# Nanobody variants against Acidilobus Cmr5

The target was the CRISPR type III-B/RAMP module-associated protein Cmr5 from Acidilobus.

Target sequence: MSYEVLGGIIDVLISHINSLERSEKRIKDTESPSAIASIMLYKSWKASLLKITAKAKETYEEAKRGNKLAASIDSCALADMVNNVLISSNPEDPVFMELRPVLTYLKDIALASCSPDLQPTIQP

Starting nanobody, numbered sequentially along the chain: QLQLVESGGGLVQAGGSLRLSCTASGSGYDMGWFRQGPGKEREFVAYIFLDTGFKYYADSVKGRFTISRDNAKNTLYLQMNSLKSEDTAVYYCAAERPGDSSSSVWGKGTRVTVSS

Structure prediction before any mutation:
Amino acid sequence: MSYEVLGGIIDVLISHINSLERSEKRIKDTESPSAIASIMLYKSWKASLLKITAKAKETYEEAKRGNKLAASIDSCALADMVNNVLISSNPEDPVFMELRPVLTYLKDIALASCSPDLQPTIQP
Amino acid sequence: QLQLVESGGGLVQAGGSLRLSCTASGSGYDMGWFRQGPGKEREFVAYIFLDTGFKYYADSVKGRFTISRDNAKNTLYLQMNSLKSEDTAVYYCAAERPGDSSSSVWGKGTRVTVSS
């Protein structure tokens, strides 16, 4: 995997984090049920994207340094982290619908960089 | 004016289950559950949008709580499983017409106490 591609995805994730922040700040009546629910959902999505972005940045830096084992381990962990978000999210969630393309792409490229030859051997 | 009648609160052991109900006097509302624990701010628990049926959950309850709605009875449910002491709170039913925060109505709340 080209780490430049991962760098581009990180920029897209940051753009989405900023968009969620702006959406949260546009809510004026914070006492209505829908406002409370929306604020919590934006905060939850921002937290999830921050975790994914942090792991993606670690993976990027290890790949950029040429640390192949560390980058492969990071890629495996990144793919698992992103996949857990994808499978646990409601497909009708409008925030998820907007994020699903970039998260799916990130999972696929991270998984492609997760080398079986570098993973720990599981003994029966 | 929309009226919300909550029921199902009570004392339950940690690890136990409880089902809350909220019957609405009318239809056409997005509905949800909120809670306020001792010394805490009111927090979101779960919400259903009327048009899509889309369900939102707070991270702290995902996998343990299930929100559902019986449209024929105008009744909202919250199935609470694997209860923890942190779930102790007054649980509020709330309703709002889509896109109209001035239509919002809150129930009086039902107390849930989770003992260890």
């Amino acid at each position: 995997m080209s780490y430049e591609v991962l760098g581009g995805i990180i920029d897209v994730l940051i753009s989405h984090i900023n968009s969620l922040e702006r959406s949260e700040k546009r809510i004026k009546d914070t006492e209505s049920p829908s406002a409370i629910a929306s604020i919590m959902l934006y905060k939850s999505w921002k937290a999830s994207l921050l975790k994914i972005t942090a792991k993606a940045k670690e993976t990027y830096e290890e790949a950029k340094r040429g640390n192949k084992l560390a980058a492969s381990i990071d890629s495996c962990a990144l793919a698992d982290m992103v996949n857990n978000v994808l499978i646990s999210s409601n497909p009708e969630d409008p925030v998820f619908m907007e994020l699903r393309p970039v998260l799916t792409y990130l999972k696929d490229i991270a998984l492609a960089s997760c080398s079986p030859d570098l993973q720990p051997t599981i003994q029966p | 004016q929309l009226q919300l009648v909550e029921s199902g609160g009570g004392l339950v052991q940690a690890g136990g289950s409880l089902r809350l109900s909220c019957t609405a006097s009318g239809s056409g509302y997005d509905m949800g559950w909120f809670r306020q624990g001792p010394g805490k701010e009111r927090e979101f628990v779960a919400y259903i949008f009327l048009d899509t049926g889309f369900k939102y959950y707070a991270d702290s309850v995902k996998g343990r709580f299930t929100i559902s709605r019986d449209n024929a009875k105008n009744t909202l449910y919250l199935q609470m499983n694997s209860l923890k002491s942190e779930d102790t709170a007054v649980y509020y039913c709330a309703a709002e017409r889509p896109g109209d925060s001035s239509s919002s109505v809150w129930g009086k709340g039902t107390r849930v106490t989770v003992s260890s």

All structures and binding outcomes here were computational predictions, and none was measured.

1. F54I and E96R were made together in the starting nanobody, the first parent. Binder F54 lay against target N90, E92, D93 and P94, while binder E96 hydrogen-bonded to the backbone and side chain of target S34. Carrying both mutations, the nanobody was predicted to be a far weaker binder than the parent. It could not be placed reliably, perhaps because a flat ring, a hydrogen-bond acceptor or both were missed.

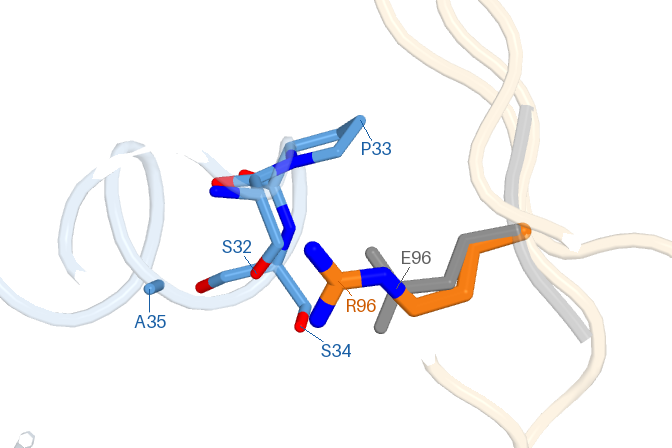
E96R laid onto the parent's pose, with the old side chain gray, the new one orange and target S32, P33, S34 and A35 blue. Dashes in these pictures mark polar contacts in a single prediction; only those that persist from model to model count as bonds in the text.

2. A95R and E96Y changed an alanine that grazed target P33 and the glutamate bonded to target S34. When assessed computationally, the variant underperformed the parent. Its binding mode was uncertain. Arginine may have been too large for the alanine's space, or tyrosine a poor substitute for the carboxylate.

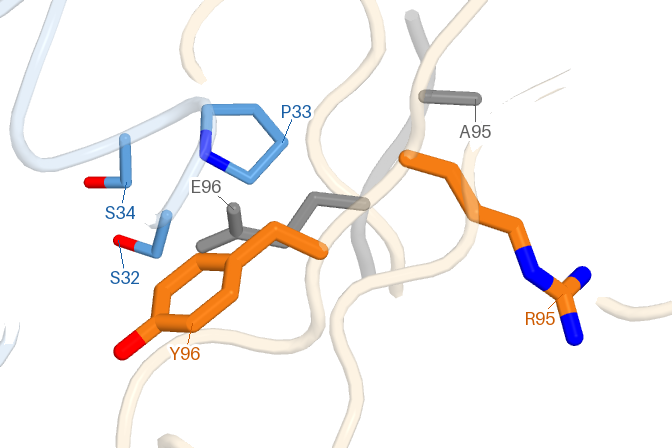
E96Y and A95R beside target S32, P33 and S34.

3. Y47L and S101Y replaced a tyrosine resting on target P33, S34 and A37 and a serine hydrogen-bonded to target D29. Checked in silico, the pair looked like a large downgrade. No dependable complex emerged. Leucine may have covered the helix less well than a ring, and tyrosine may have crowded the aspartate.

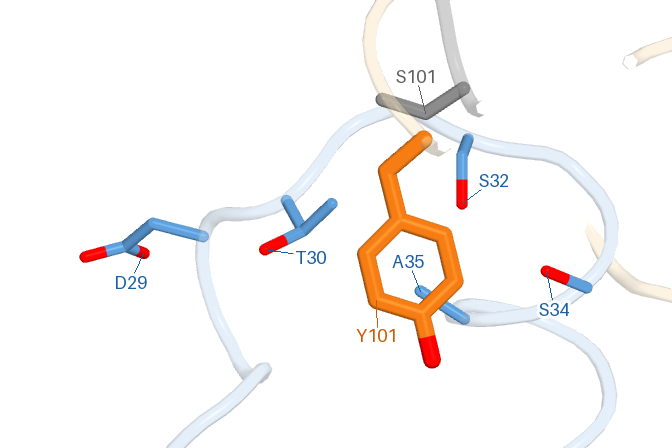
S101Y beside target D29, T30, S32, S34 and A35.

4. Y47F removed only the hydroxyl from the ring over target P33, S34 and A37. Given this mutation, the variant was expected to surpass the parent in binding, and it became the new parent. F47 kept the same partners. Binder F54 gained contact with target L41 and binder S101 settled against target D29, while binder E96 lost its bond to the target S34 side chain and binder W106 left target I36. The ring apparently sufficed here, though these mixed shifts did not clearly explain the gain.

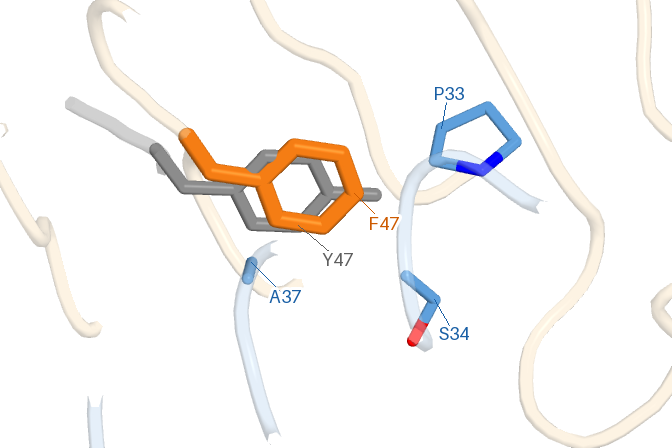
Y47F beside target P33, S34 and A37.

5. F54K put a flexible, charged side chain in place of the ring that now touched target L41, N90, E92, D93 and P94. For this mutation, predicted binding was far lower. The nanobody had no trustworthy placement. Although target E92 and D93 are acidic, the site probably depended more on a broad nonpolar face than on an opposite charge.

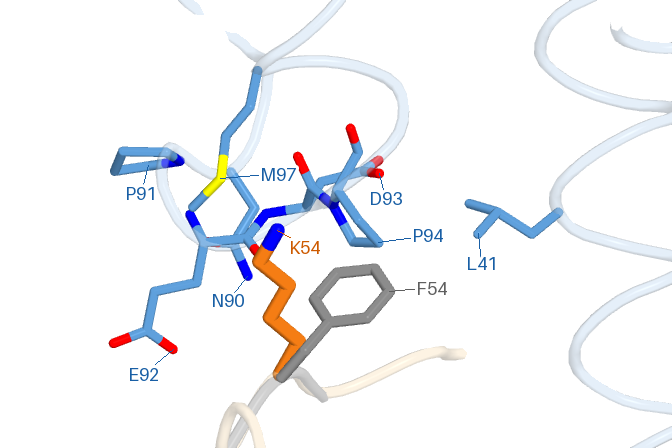
F54K laid onto the parent's pose, with target L41, N90, P91, E92, D93, P94 and M97.

6. S104T added a methyl group to a serine that sat against target P33. In short, the prediction was much worse binding. The bound geometry was unresolved, but so large an effect from so small a change suggested little room for a branched side chain near the proline.

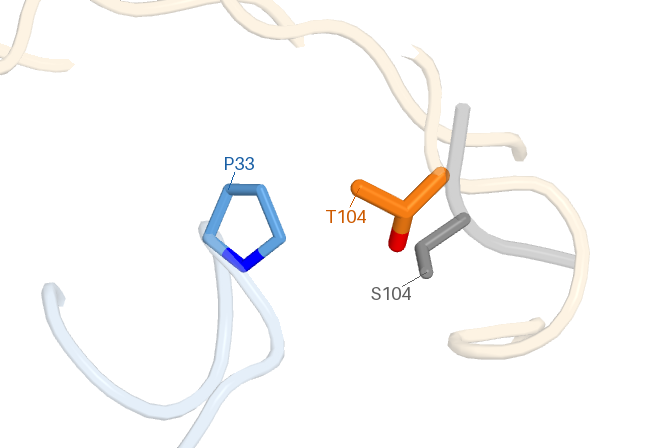
S104T beside target P33.

7. F54I and K55I replaced the ring spanning target L41, N90 and E92 to P94, and a lysine that only brushed target N90. With both isoleucines, the nanobody was modelled as a far weaker binder than the parent. No reliable contacts could be read. Hydrophobicity alone may not have been enough at position 54, though the lysine's loss could also have contributed.

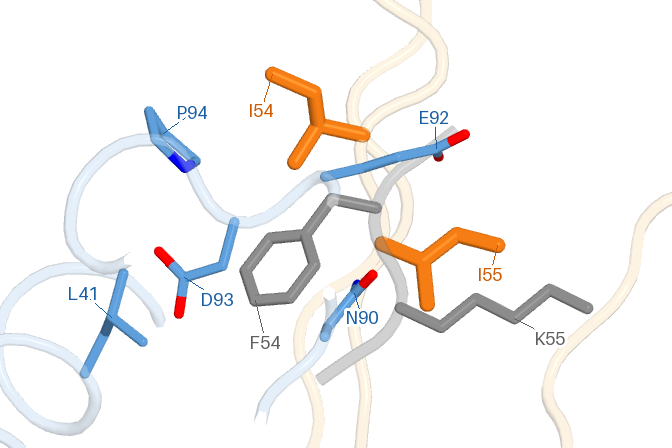
F54I and K55I beside target L41, N90, E92, D93 and P94.

8. D30K reversed the charge of a residue in marginal contact with target S34. On assessment, the variant was predicted to underperform the parent. K30 remained just as peripheral. Binder E96 regained its bond to the target S34 side chain and binder W106 returned to target I36, while binder S101 lost its packing against target D29. These contacts did not explain the decline.

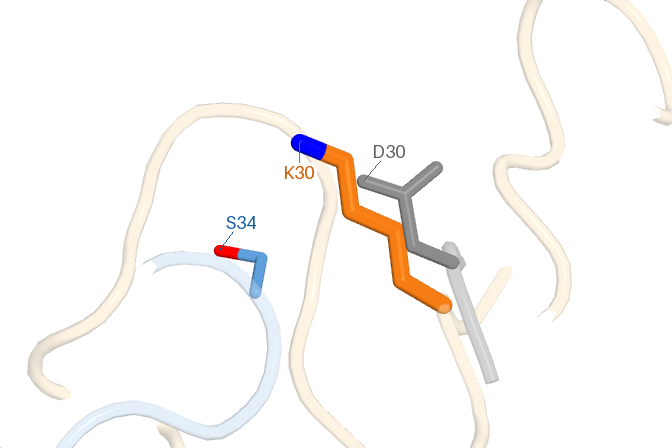
D30K beside target S34.

9. F54D and E96I removed the ring at target L41, N90 and E92 to P94, along with the glutamate that now bonded to target S32 and the S34 backbone. A computational check pointed to a severe downgrade. The complex was poorly defined. Aspartate may have been repelled by target E92 and D93, and isoleucine's side chain could not accept hydrogen bonds.

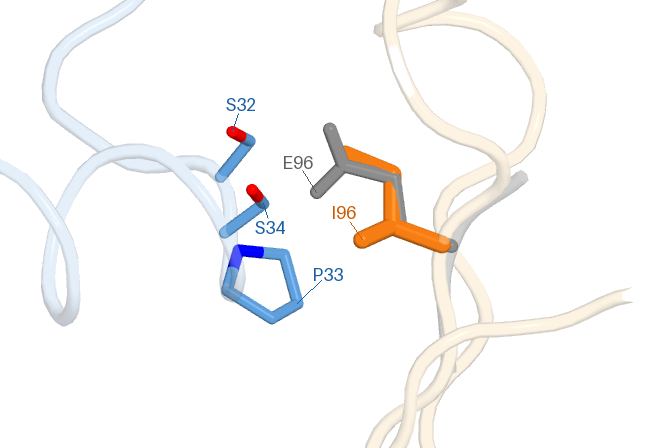
E96I laid onto the parent's pose, with target S32, P33 and S34.

10. F54Y added a hydroxyl to the ring lying against target L41, N90, E92, D93 and P94. Given this addition, the variant was expected to fall far short of the parent. It found no convincing position on the target. Aromatic character alone seemed insufficient, possibly because the hydroxyl clashed or was buried without a partner.

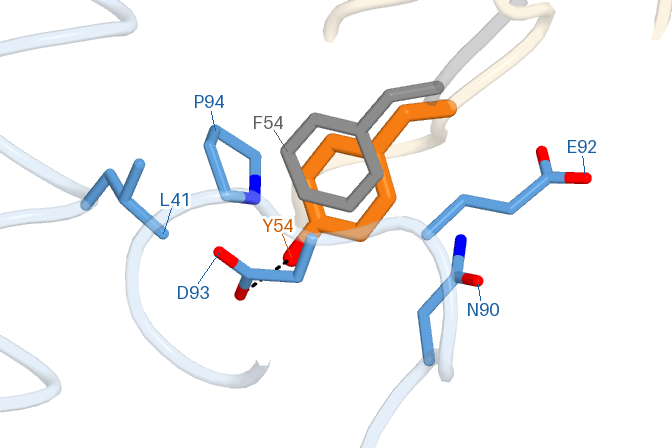
F54Y beside target L41, N90, E92, D93 and P94.

11. S101T and S104T enlarged two serines, the first bonded to target D29 and the second touching target P33. For this pair, computed binding was far lower. No settled interface was obtained. S104T alone had been similarly damaging and could have accounted for the result, leaving the effect of S101T unknown.

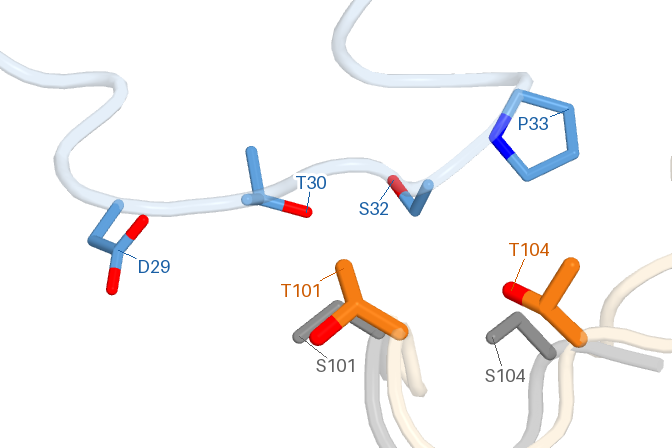
S101T and S104T beside target D29, T30, S32 and P33.

12. F49L replaced a ring that made only glancing contact with target S34, A37 and S38. The short version was much poorer predicted binding. The variant's placement was unreliable, and the parent's light contacts did not explain such a loss. The ring may have supported neighbouring binder side chains.

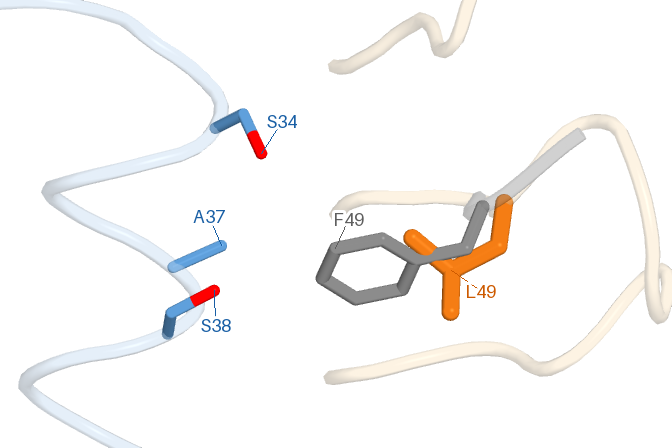
F49L laid onto the parent's pose, with target S34, A37 and S38.

13. K55L and Y56W changed the lysine near target N90 and a tyrosine that lay on target M40 and L41 and hydrogen-bonded to the M40 backbone. Carrying both, the nanobody was predicted to bind more weakly than the parent. L55 still skimmed target N90, while W56 kept target M40 and L41 and reached S44 but lacked the backbone bond. Binder E96 traded packing against target S34 for another hydrogen bond to it. The larger ring may have fitted less well, but neither mutation was tried alone.

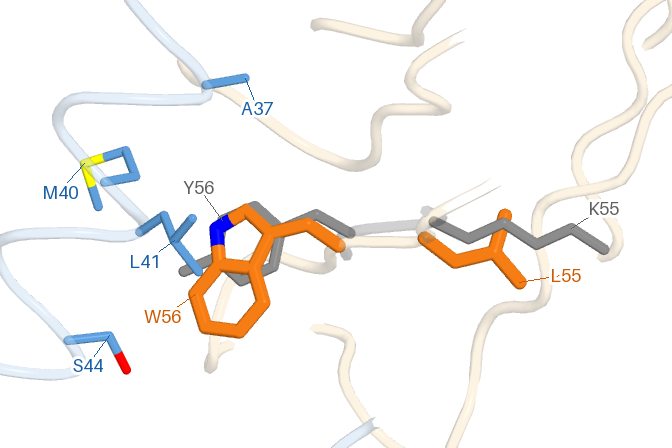
Y56W and K55L with target A37, M40, L41 and S44.

14. F54R and S101H replaced the ring at target L41, N90 and E92 to P94 and the serine bonded to target D29. Assessed by prediction, the variant greatly underperformed the parent. Its contacts could not be assigned. Both new residues can pair with acids, but any such attraction was probably outweighed by poor fit at one or both sites.

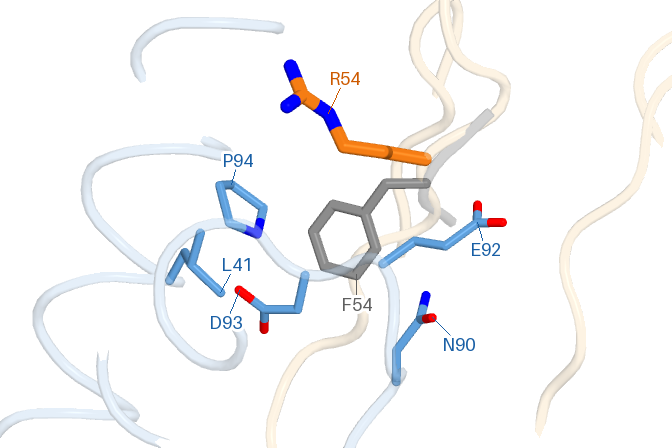
F54R beside target L41, N90, E92, D93 and P94.

15. E96P and S104A altered the glutamate bonded to target S32 and the S34 backbone, and the serine against target P33. In silico, this looked like a major downgrade. No credible bound arrangement appeared. Proline removed the carboxylate and may have distorted the start of CDR3, while alanine removed a possibly useful hydroxyl.

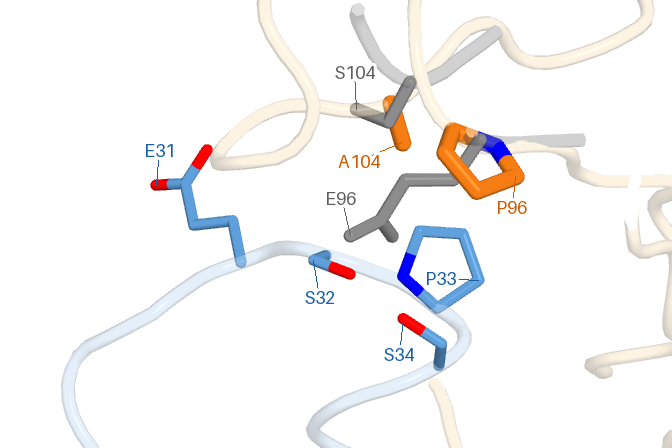
E96P and S104A beside target E31, S32, P33 and S34.

16. S101V and S104T put branched residues in place of the serines contacting target D29 and P33, respectively. Given these mutations, the variant was expected to trail the parent by a wide margin. Its orientation on the target was uncertain. Valine's side chain could not hydrogen-bond to the aspartate, but S104T was again a sufficient explanation.

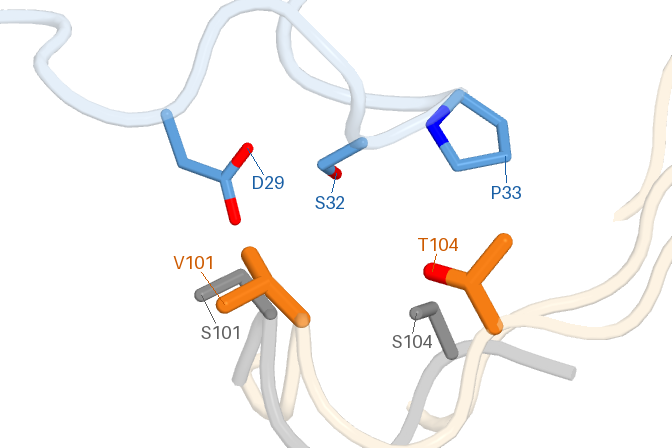
S101V and S104T beside target D29, S32 and P33.

17. Y56F removed the hydroxyl from the tyrosine that covered target M40 and L41 and bonded to the M40 backbone. For this mutation, predicted binding was higher, and the variant became the parent, now carrying Y47F and Y56F. F56 lost the bond but kept both nonpolar partners. Binder W106 regained target I36, binder E96 shifted its packing from target S34 to P33, and binder S101 lost its packing against target D29. The methionine and leucine patch probably suited a wholly nonpolar ring.

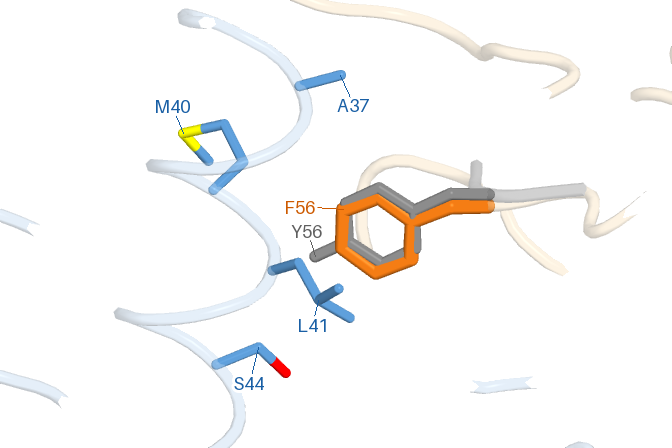
Y56F beside target A37, M40, L41 and S44.

18. F47L and A95W replaced the ring over target P33, S34 and A37 and the alanine at the edge of target P33. In brief, much worse binding was expected. No dependable structure resulted. Losing the ring or forcing tryptophan into a small space could each have been responsible.

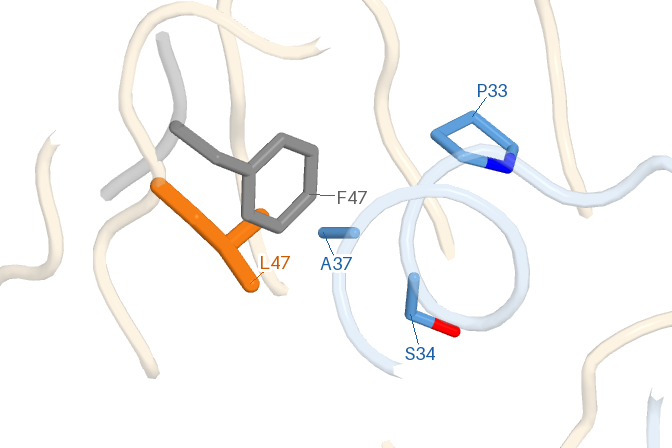
F47L beside target P33, S34 and A37.

19. F47Y and F49W restored the hydroxyl to the ring over target P33, S34 and A37 and enlarged a ring that just reached target A37 and S38. Carrying both, the nanobody was predicted to be a stronger binder than the parent, and both were kept. Y47 retained its partners and hydrogen-bonded to the backbone and side chain of target S34, while W49 rested on target A37. Binder E96 and S101 regained packing against target S34 and D29, respectively, and binder D30 lost a hydrogen bond to target S34. Tyrosine had lacked these bonds in the starting nanobody, so tryptophan may have helped position it, although the mutations were not separated.

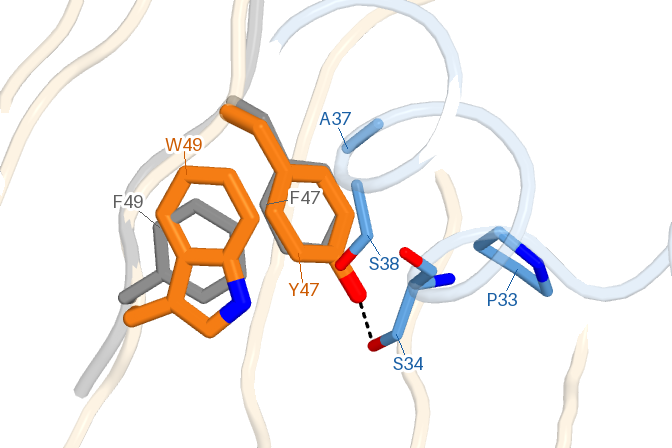
F47Y and F49W beside target P33, S34, A37 and S38.

Variant 19 was the best design overall, with a confidently modelled interface and far better predicted binding than the start. Because position 47 had returned to tyrosine, its net mutations were F49W and Y56F.

Final sequence: QLQLVESGGGLVQAGGSLRLSCTASGSGYDMGWFRQGPGKEREFVAYIWLDTGFKFYADSVKGRFTISRDNAKNTLYLQMNSLKSEDTAVYYCAAERPGDSSSSVWGKGTRVTVSS

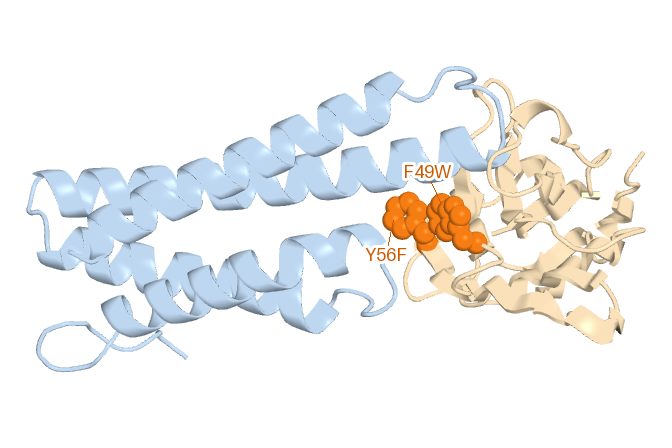
The final complex, with the target pale blue, the binder pale orange and the F49W and Y56F side chains as orange spheres.

The predictions favored aromatic cover along the target helix from P33 to L41. Binder F34 and W106 met target P33 and I36, binder F44 met target A37 and M40, and binder A94 touched target P33, though none of these was varied. Binder position 54, against target L41, N90 and E92 to P94, favored phenylalanine, and even tyrosine fared far worse. Position 56 also favored phenylalanine, over target M40 and L41. At position 47, phenylalanine was preferred alongside F49, but the best combination was Y47 with W49.

The favored polar contacts joined binder E96 to target S32 and the S34 backbone, and binder S101 to target D29, with a small serine at binder position 104 beside target P33. Single mutations argued against charge or a hydroxyl at 54, leucine at 49, threonine at 104 and lysine at 30. Leucine at 47 and replacements at 55, 95, 96 and 101 were also disfavored, but were seen only in paired mutations.